# Shaping a nanobody against the toxin RelE

Our target was RelE from Collinsella, the toxin of a toxin–antitoxin addiction module, and our binder was a nanobody of 121 residues. The structures and binding effects I'll describe may look believable, but all were computed and none was measured.

The target sequence, which may cover just one domain: MACEVLLSDTARHQRDAIILFLTEDARATQRASAFIDELDEVIARLAAYPEFYPLARDEKLARNGYRKANVAGYIVLHRHVDNRVYITNIFHERQDYARLV

The starting nanobody: QVQLVESGGGLVQAGGSLRLSCAASGRTFKIRIVGWFRQAPGKEREFVAVVEFIDDDTDYAHSVKGRFTISRDNAKNTVYLQMNSLKPEDTAVYYCAVDHGYRRSRDLLYWGQGTQVTVSS

The site spanned a helical stretch from target Asp37 to Ala48, a loop from Tyr49 to Arg57, and a strand from Arg67 to Val71. It offered aromatic and other nonpolar side chains, along with charges of both signs.

I'll number residues sequentially along each chain, without an antibody numbering scheme. A script picked each change and applied it to the best design so far, which I'll call the parent.

## 1. D57Y

We began in the binder's CDR2, with tyrosine in place of Asp57. The starting design had no reliable modelled pose, so I can't tell you what that aspartate touched.

The candidate scored below its parent and was set aside. It had no dependable pose either, which left no contacts to explain the drop.

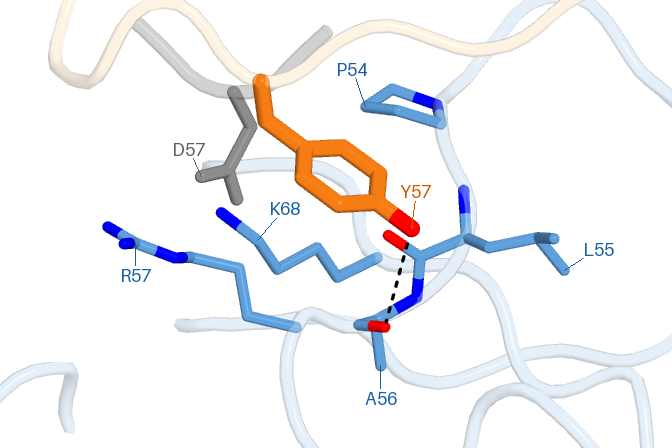
D57Y near target Pro54, Leu55, Arg57 and Lys68, with the old side chain in gray, the new one in orange and the target's residues in blue. Here and below, any dashes link polar atoms that lie close in one sampled model; the text counts only contacts that most of the models share.

## 2. D99E

In CDR3, binder Asp99 became glutamate, keeping its charge and gaining a methylene group. Again, the parent had no contacts we could trust.

This change was predicted to improve binding, and the candidate became the parent. Now we had a credible pose. Glu99 lay against target Arg45, formed a salt bridge with it and hydrogen-bonded to target Tyr53. The extra length probably brought the carboxylate within reach of those partners.

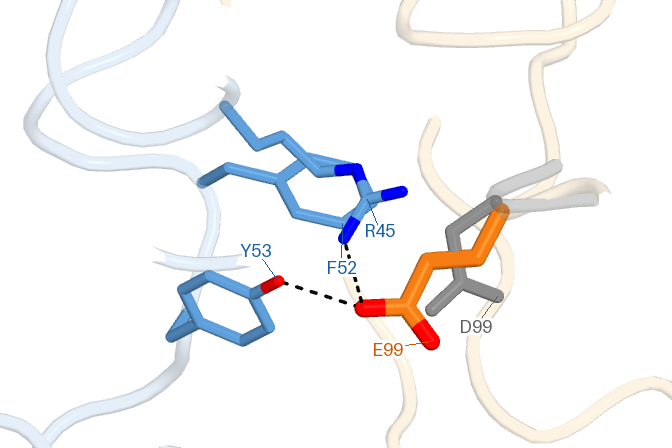
D99E beside target Arg45, Phe52 and Tyr53.

## 3. D57N

Binder Asp57 rested against target Pro54 and Arg57, with salt bridges to target Arg57 and Lys68. This candidate replaced the acid with its neutral amide, asparagine.

It scored about level with the parent, which we kept. Asn57 preserved the packing and traded the salt bridges for a hydrogen bond to the backbone of target Leu55. Nearby, binder Ile54 lost touch with target Asn70. The gains and losses may simply have cancelled.

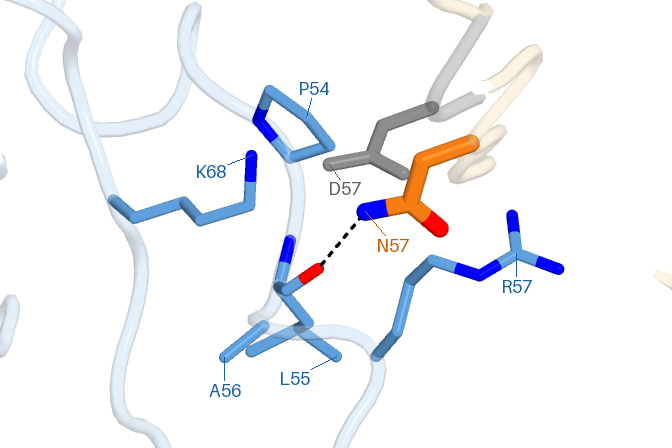
D57N among target Pro54, Leu55, Arg57 and Lys68.

## 4. E99F

Here phenylalanine replaced binder Glu99, the partner of target Arg45 and Tyr53.

The candidate scored far below the parent, and no convincing pose remained. An aromatic ring can lie against an arginine, but it cannot supply a salt bridge or a comparable hydrogen bond. Those polar links were probably what the position needed, so glutamate stayed.

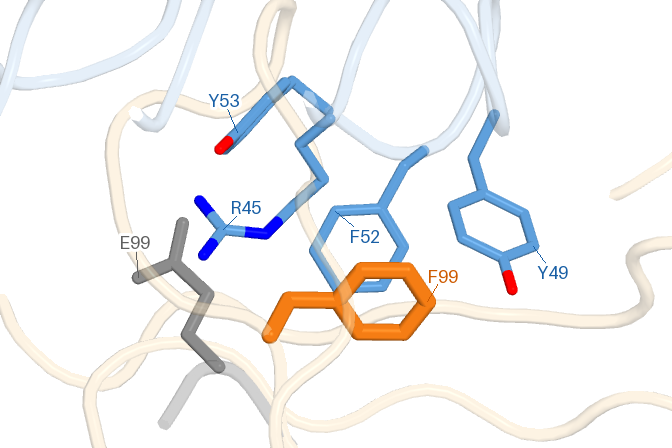
E99F near target Arg45, Tyr49, Phe52 and Tyr53, with the variant superposed on the earlier design's pose.

## 5. D55L

Binder Asp55, in CDR2, leaned on target Arg57, made a backbone hydrogen bond with it and formed a salt bridge with target Lys68. It became leucine.

The predicted effect was a severe impairment of binding, and the change was dropped. The pose became uncertain. Leucine presumably suited this positively charged patch poorly, although an altered CDR2 loop shape could also have contributed.

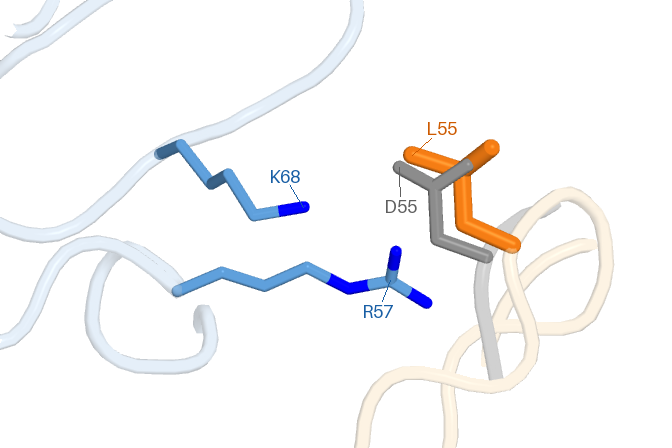
D55L beside target Arg57 and Lys68.

## 6. Y102G

Back in CDR3, binder Tyr102 only grazed target Glu41. Changing it to glycine removed the whole side chain.

The candidate scored much the same as the parent and was not adopted. Glycine also just brushed Glu41, so the ring had apparently contributed little. A large residue in a binding loop need not be an important one.

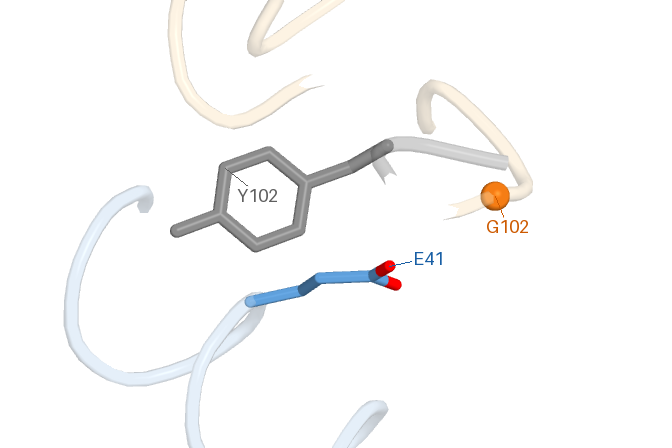
Y102G near target Glu41, with the old binder overlaid on the new pose.

## 7. D59Y

Binder Asp59, in CDR2, sat against target Pro54 and Leu55 and formed a salt bridge with target Arg67. This candidate put tyrosine there.

It scored far below the parent, so aspartate stayed. With no trustworthy pose to inspect, I can only suggest that losing the charge, adding a bulky ring, or both, unsettled this part of the interface.

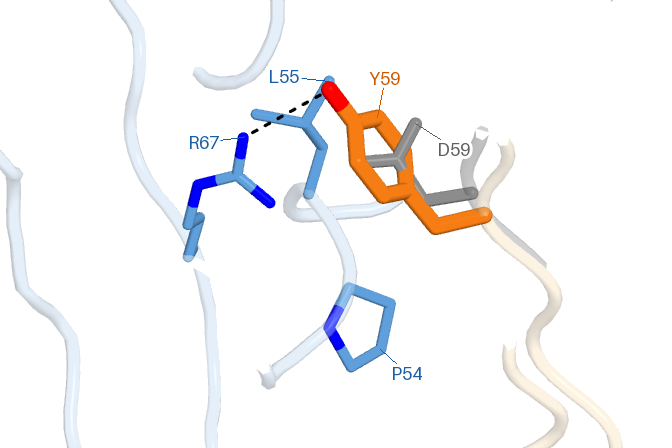
D59Y beside target Pro54, Leu55 and Arg67.

## 8. G35T

At the end of CDR1, binder Gly35 made only glancing contact with target Phe52. Threonine gave the position a branched side chain.

This change was predicted to impair binding heavily, and we left it behind. The binder could no longer be placed with confidence. Glycine may have been leaving room for Phe52 or for the binder's own neighboring side chains, a role that its faint contact would hide.

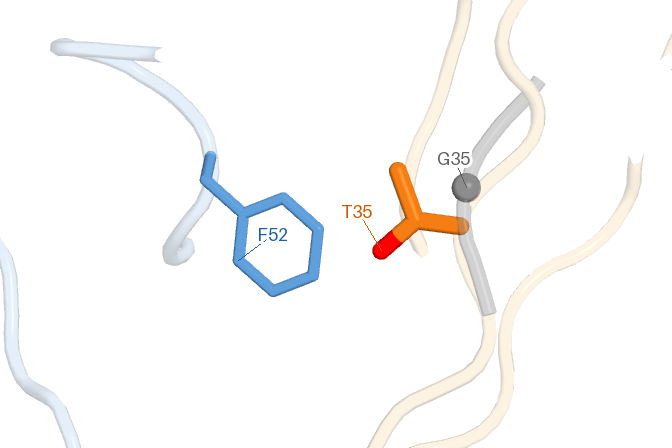
G35T next to target Phe52.

## 9. I33Y

Also in CDR1, binder Ile33 nestled against target Phe52 and Tyr53. It was exchanged for tyrosine.

The candidate scored far above its parent and took its place. Tyr33 kept those contacts, extended to target Pro54 and hydrogen-bonded to the backbone of target Asn70. Binder Arg32 also settled against Asn70, while binder Ile54 left it. Tyrosine likely worked by engaging both the loop and the strand, with its ring on the former and its hydroxyl at the latter.

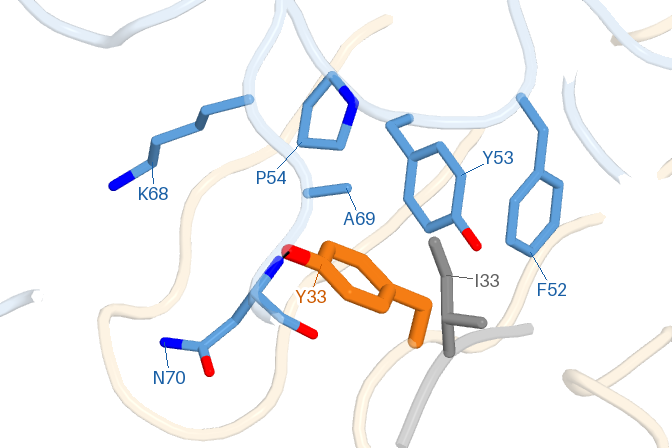
I33Y among target Phe52, Tyr53, Pro54 and Asn70.

## 10. E99S

In the new parent, binder Glu99 touched target Arg45, Phe52 and Tyr53, retaining its salt bridge and hydrogen bond. We now tried serine.

Predicted binding was greatly impaired, and the change was discarded. No reliable pose emerged. Serine is polar, but short and uncharged. Taken with the aspartate and phenylalanine results, this suggested that the position needed both negative charge and reach.

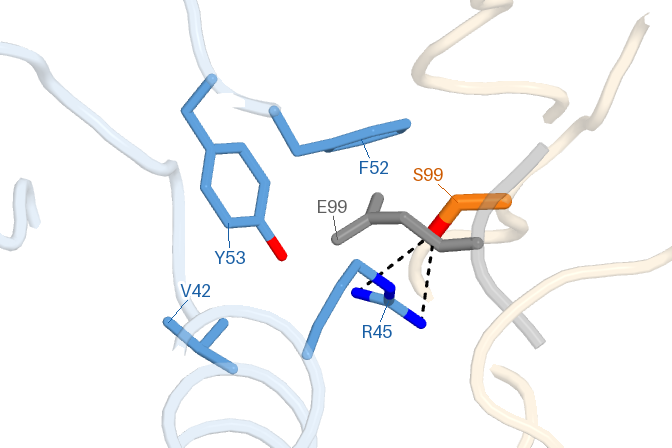
E99S near target Arg45, Phe52 and Tyr53.

## 11. Y33R

Arginine replaced binder Tyr33, which lay on target Phe52, Tyr53 and Pro54 and bonded to the backbone of target Asn70.

This candidate scored far below the parent and went no further. Its placement on the target was uncertain. Arginine can donate hydrogen bonds, but its flexible, charged side chain was probably a poor match for this nonpolar patch, with target Arg45 and Lys68 close by.

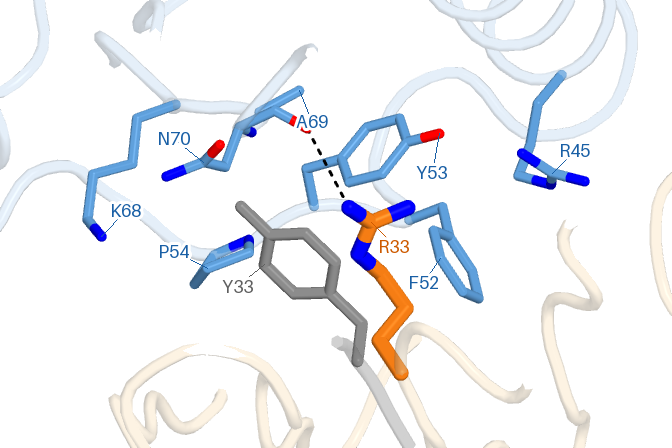
Y33R amid target Arg45, Phe52, Tyr53, Pro54, Lys68 and Asn70.

## 12. D59F

We returned to binder Asp59, still touching target Pro54 and Leu55 and paired with target Arg67. This time it became phenylalanine.

The change was predicted to impair binding sharply, and the parent stood. Here we did have a pose to examine. Phe59 pressed against Pro54, Leu55 and Arg67, and binder Arg103 gained contact with target Glu41, but the salt bridge was gone. Added packing apparently could not make up for the lost charge pair.

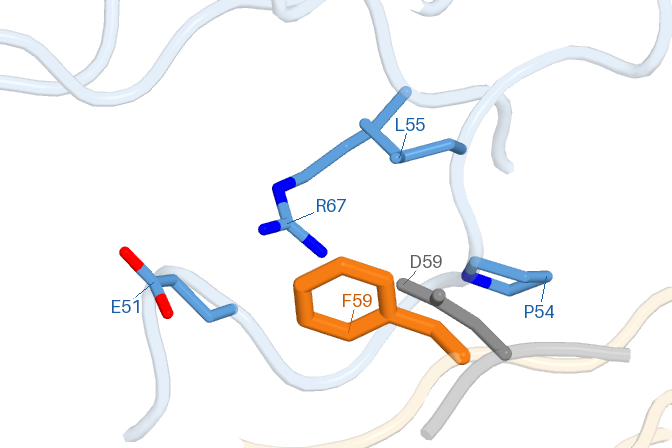
D59F among target Glu51, Pro54, Leu55 and Arg67.

## 13. G101N

Binder Gly101, in CDR3, was only just in contact with target Glu41. Asparagine added a small polar side chain.

Predicted binding was essentially unchanged, so we kept glycine. Asn101 skimmed target Glu41 and Arg45 without engaging either firmly. There seemed to be room here, but little for the amide to gain.

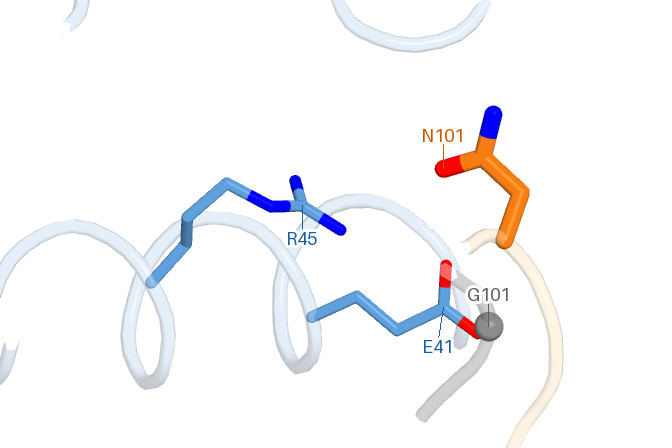
G101N near target Glu41 and Arg45.

## 14. Y33F

This candidate removed just the hydroxyl from binder Tyr33, whose ring met target Phe52, Tyr53 and Pro54 and which hydrogen-bonded to the backbone of target Asn70.

It scored far below the parent and was rejected. Even this small change left the pose in doubt. Isoleucine had supported a pose without a hydroxyl, so that group was not an absolute requirement. My inference is that a large ring paid off here only when it could also bond to the strand.

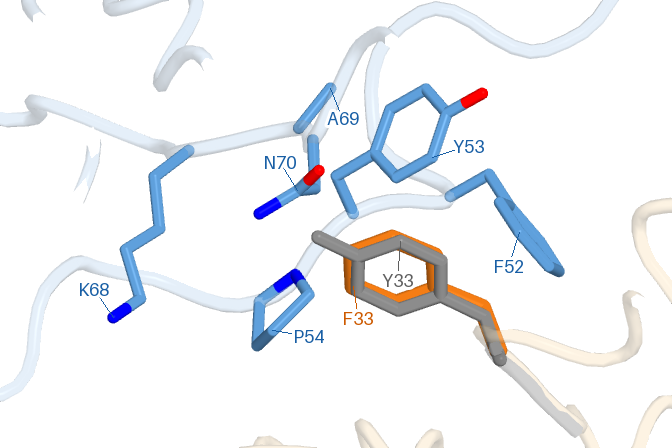
Y33F beside target Phe52, Tyr53, Pro54 and Asn70.

## 15. D59N

Next, asparagine replaced binder Asp59, the neighbor of target Pro54 and Leu55 and the charge partner of target Arg67.

The candidate scored below the parent, and aspartate stayed. Asn59 still touched Pro54 and found a hydrogen bond to the backbone of target Glu51, but lost Leu55 and the salt bridge. Because the shape was nearly preserved, this pointed to the charge itself. The larger losses with tyrosine and phenylalanine suggested a further cost for bulk.

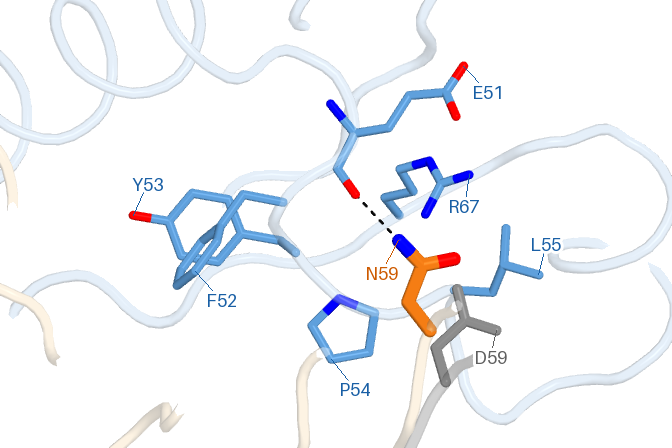
D59N near target Glu51, Pro54, Leu55 and Arg67.

## 16. L109F

Late in CDR3, binder Leu109 was tucked against target Arg45, Tyr49 and Phe52. It became phenylalanine.

The change was predicted to improve binding, and we carried it forward. Phe109 met the same residues, and its broad, flat ring may have fitted the aromatics and the arginine more closely. Elsewhere, binder Arg103 gained contact with target Asp37, while binder Asp59 lost target Leu55 and binder Trp111 lost target Tyr49. The contacts alone therefore did not settle the reason.

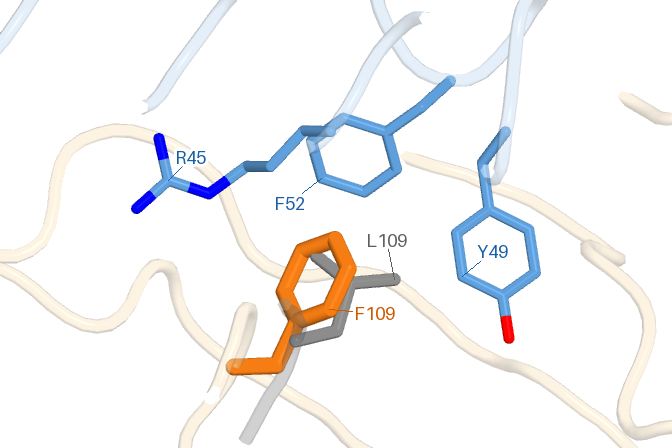
L109F against target Arg45, Tyr49 and Phe52.

## 17. D57N

Asparagine at binder position 57 came up again, now in a parent carrying Tyr33 and Phe109. As before, Asp57 touched target Pro54 and Arg57 and formed salt bridges with target Arg57 and Lys68.

The candidate scored above the parent and replaced it. Asn57 again kept the packing and bonded to the backbone of target Leu55. This time binder Glu52 took up a salt bridge with Lys68, while binder Asp55 lost its own, and binder Arg32 lost a hydrogen bond to target Asn70. Removing a charge from the crowded acids of CDR2 may have allowed a better pairing. The same change had been neutral earlier, so its value seemed to depend on the rest of the design.

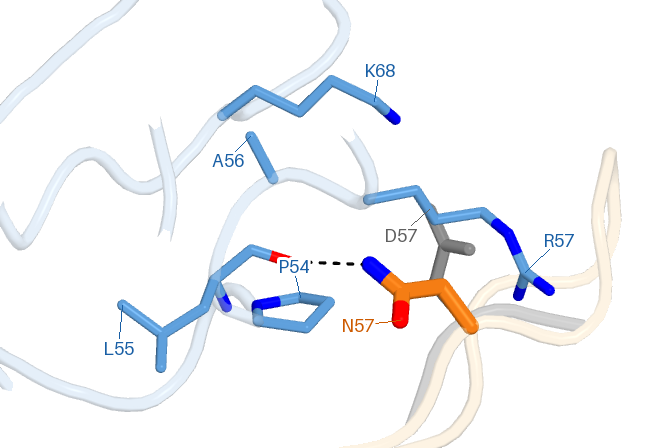
D57N beside target Pro54, Leu55, Arg57 and Lys68.

## 18. G101A

Binder Gly101, still in marginal contact with target Glu41, was changed to alanine.

The candidate scored on a par with the parent, which was retained. Ala101 likewise hardly reached Glu41. As with asparagine, a small side chain appeared to be tolerated without adding anything useful.

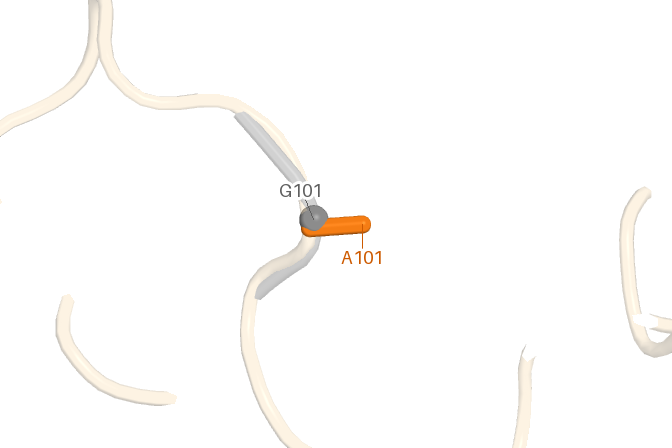
G101A, with no target residue close enough to be drawn.

## What the predictions favored

The best design was the one from candidate 17, carrying I33Y/D57N/D99E/L109F. It scored far above the start and had a confidently modelled interface.

Its sequence: QVQLVESGGGLVQAGGSLRLSCAASGRTFKIRYVGWFRQAPGKEREFVAVVEFIDDNTDYAHSVKGRFTISRDNAKNTVYLQMNSLKPEDTAVYYCAVEHGYRRSRDLFYWGQGTQVTVSS

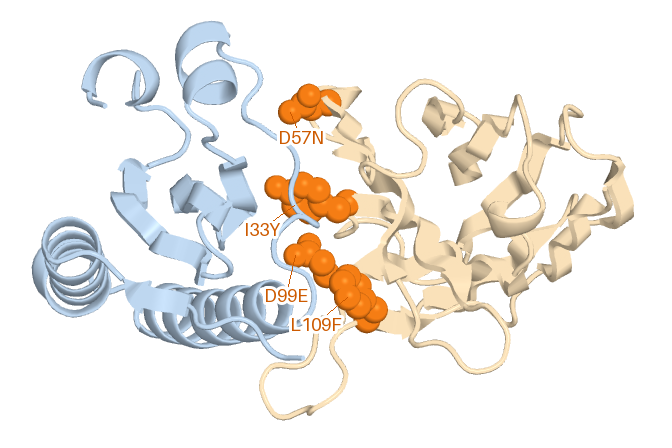
The whole final complex, with the target in pale blue, the binder in pale orange and the side chains that differ from the start as orange spheres.

So what did this target want? The predictions favored nonpolar cover for target Tyr49, Phe52, Tyr53 and Pro54. Binder Tyr33 supplied a ring, along with hydrogen bonds to the backbone of target Lys68 and Asn70, and phenylalanine outscored leucine at binder position 109. Binder Phe37, Phe47 and Val50 completed that surface, though they were never varied.

Around it, the predictions favored well-placed acids on the binder: the long Glu99 for target Arg45, Asp59 for target Arg67, and Asp55 beside target Arg57. Binder position 57 ultimately did best with a neutral amide that bonded to the target backbone, while binder Glu52 paired with target Lys68. Binder Arg32 and Arg103 met target Glu38 and Asp37, respectively, but were not tested.

Binder positions 101 and 102 tolerated the changes tried. The predictions argued against shortening or neutralizing binder Glu99, removing the charge of Asp59, putting leucine at 55, crowding Gly35, or replacing Tyr33 with arginine or even phenylalanine.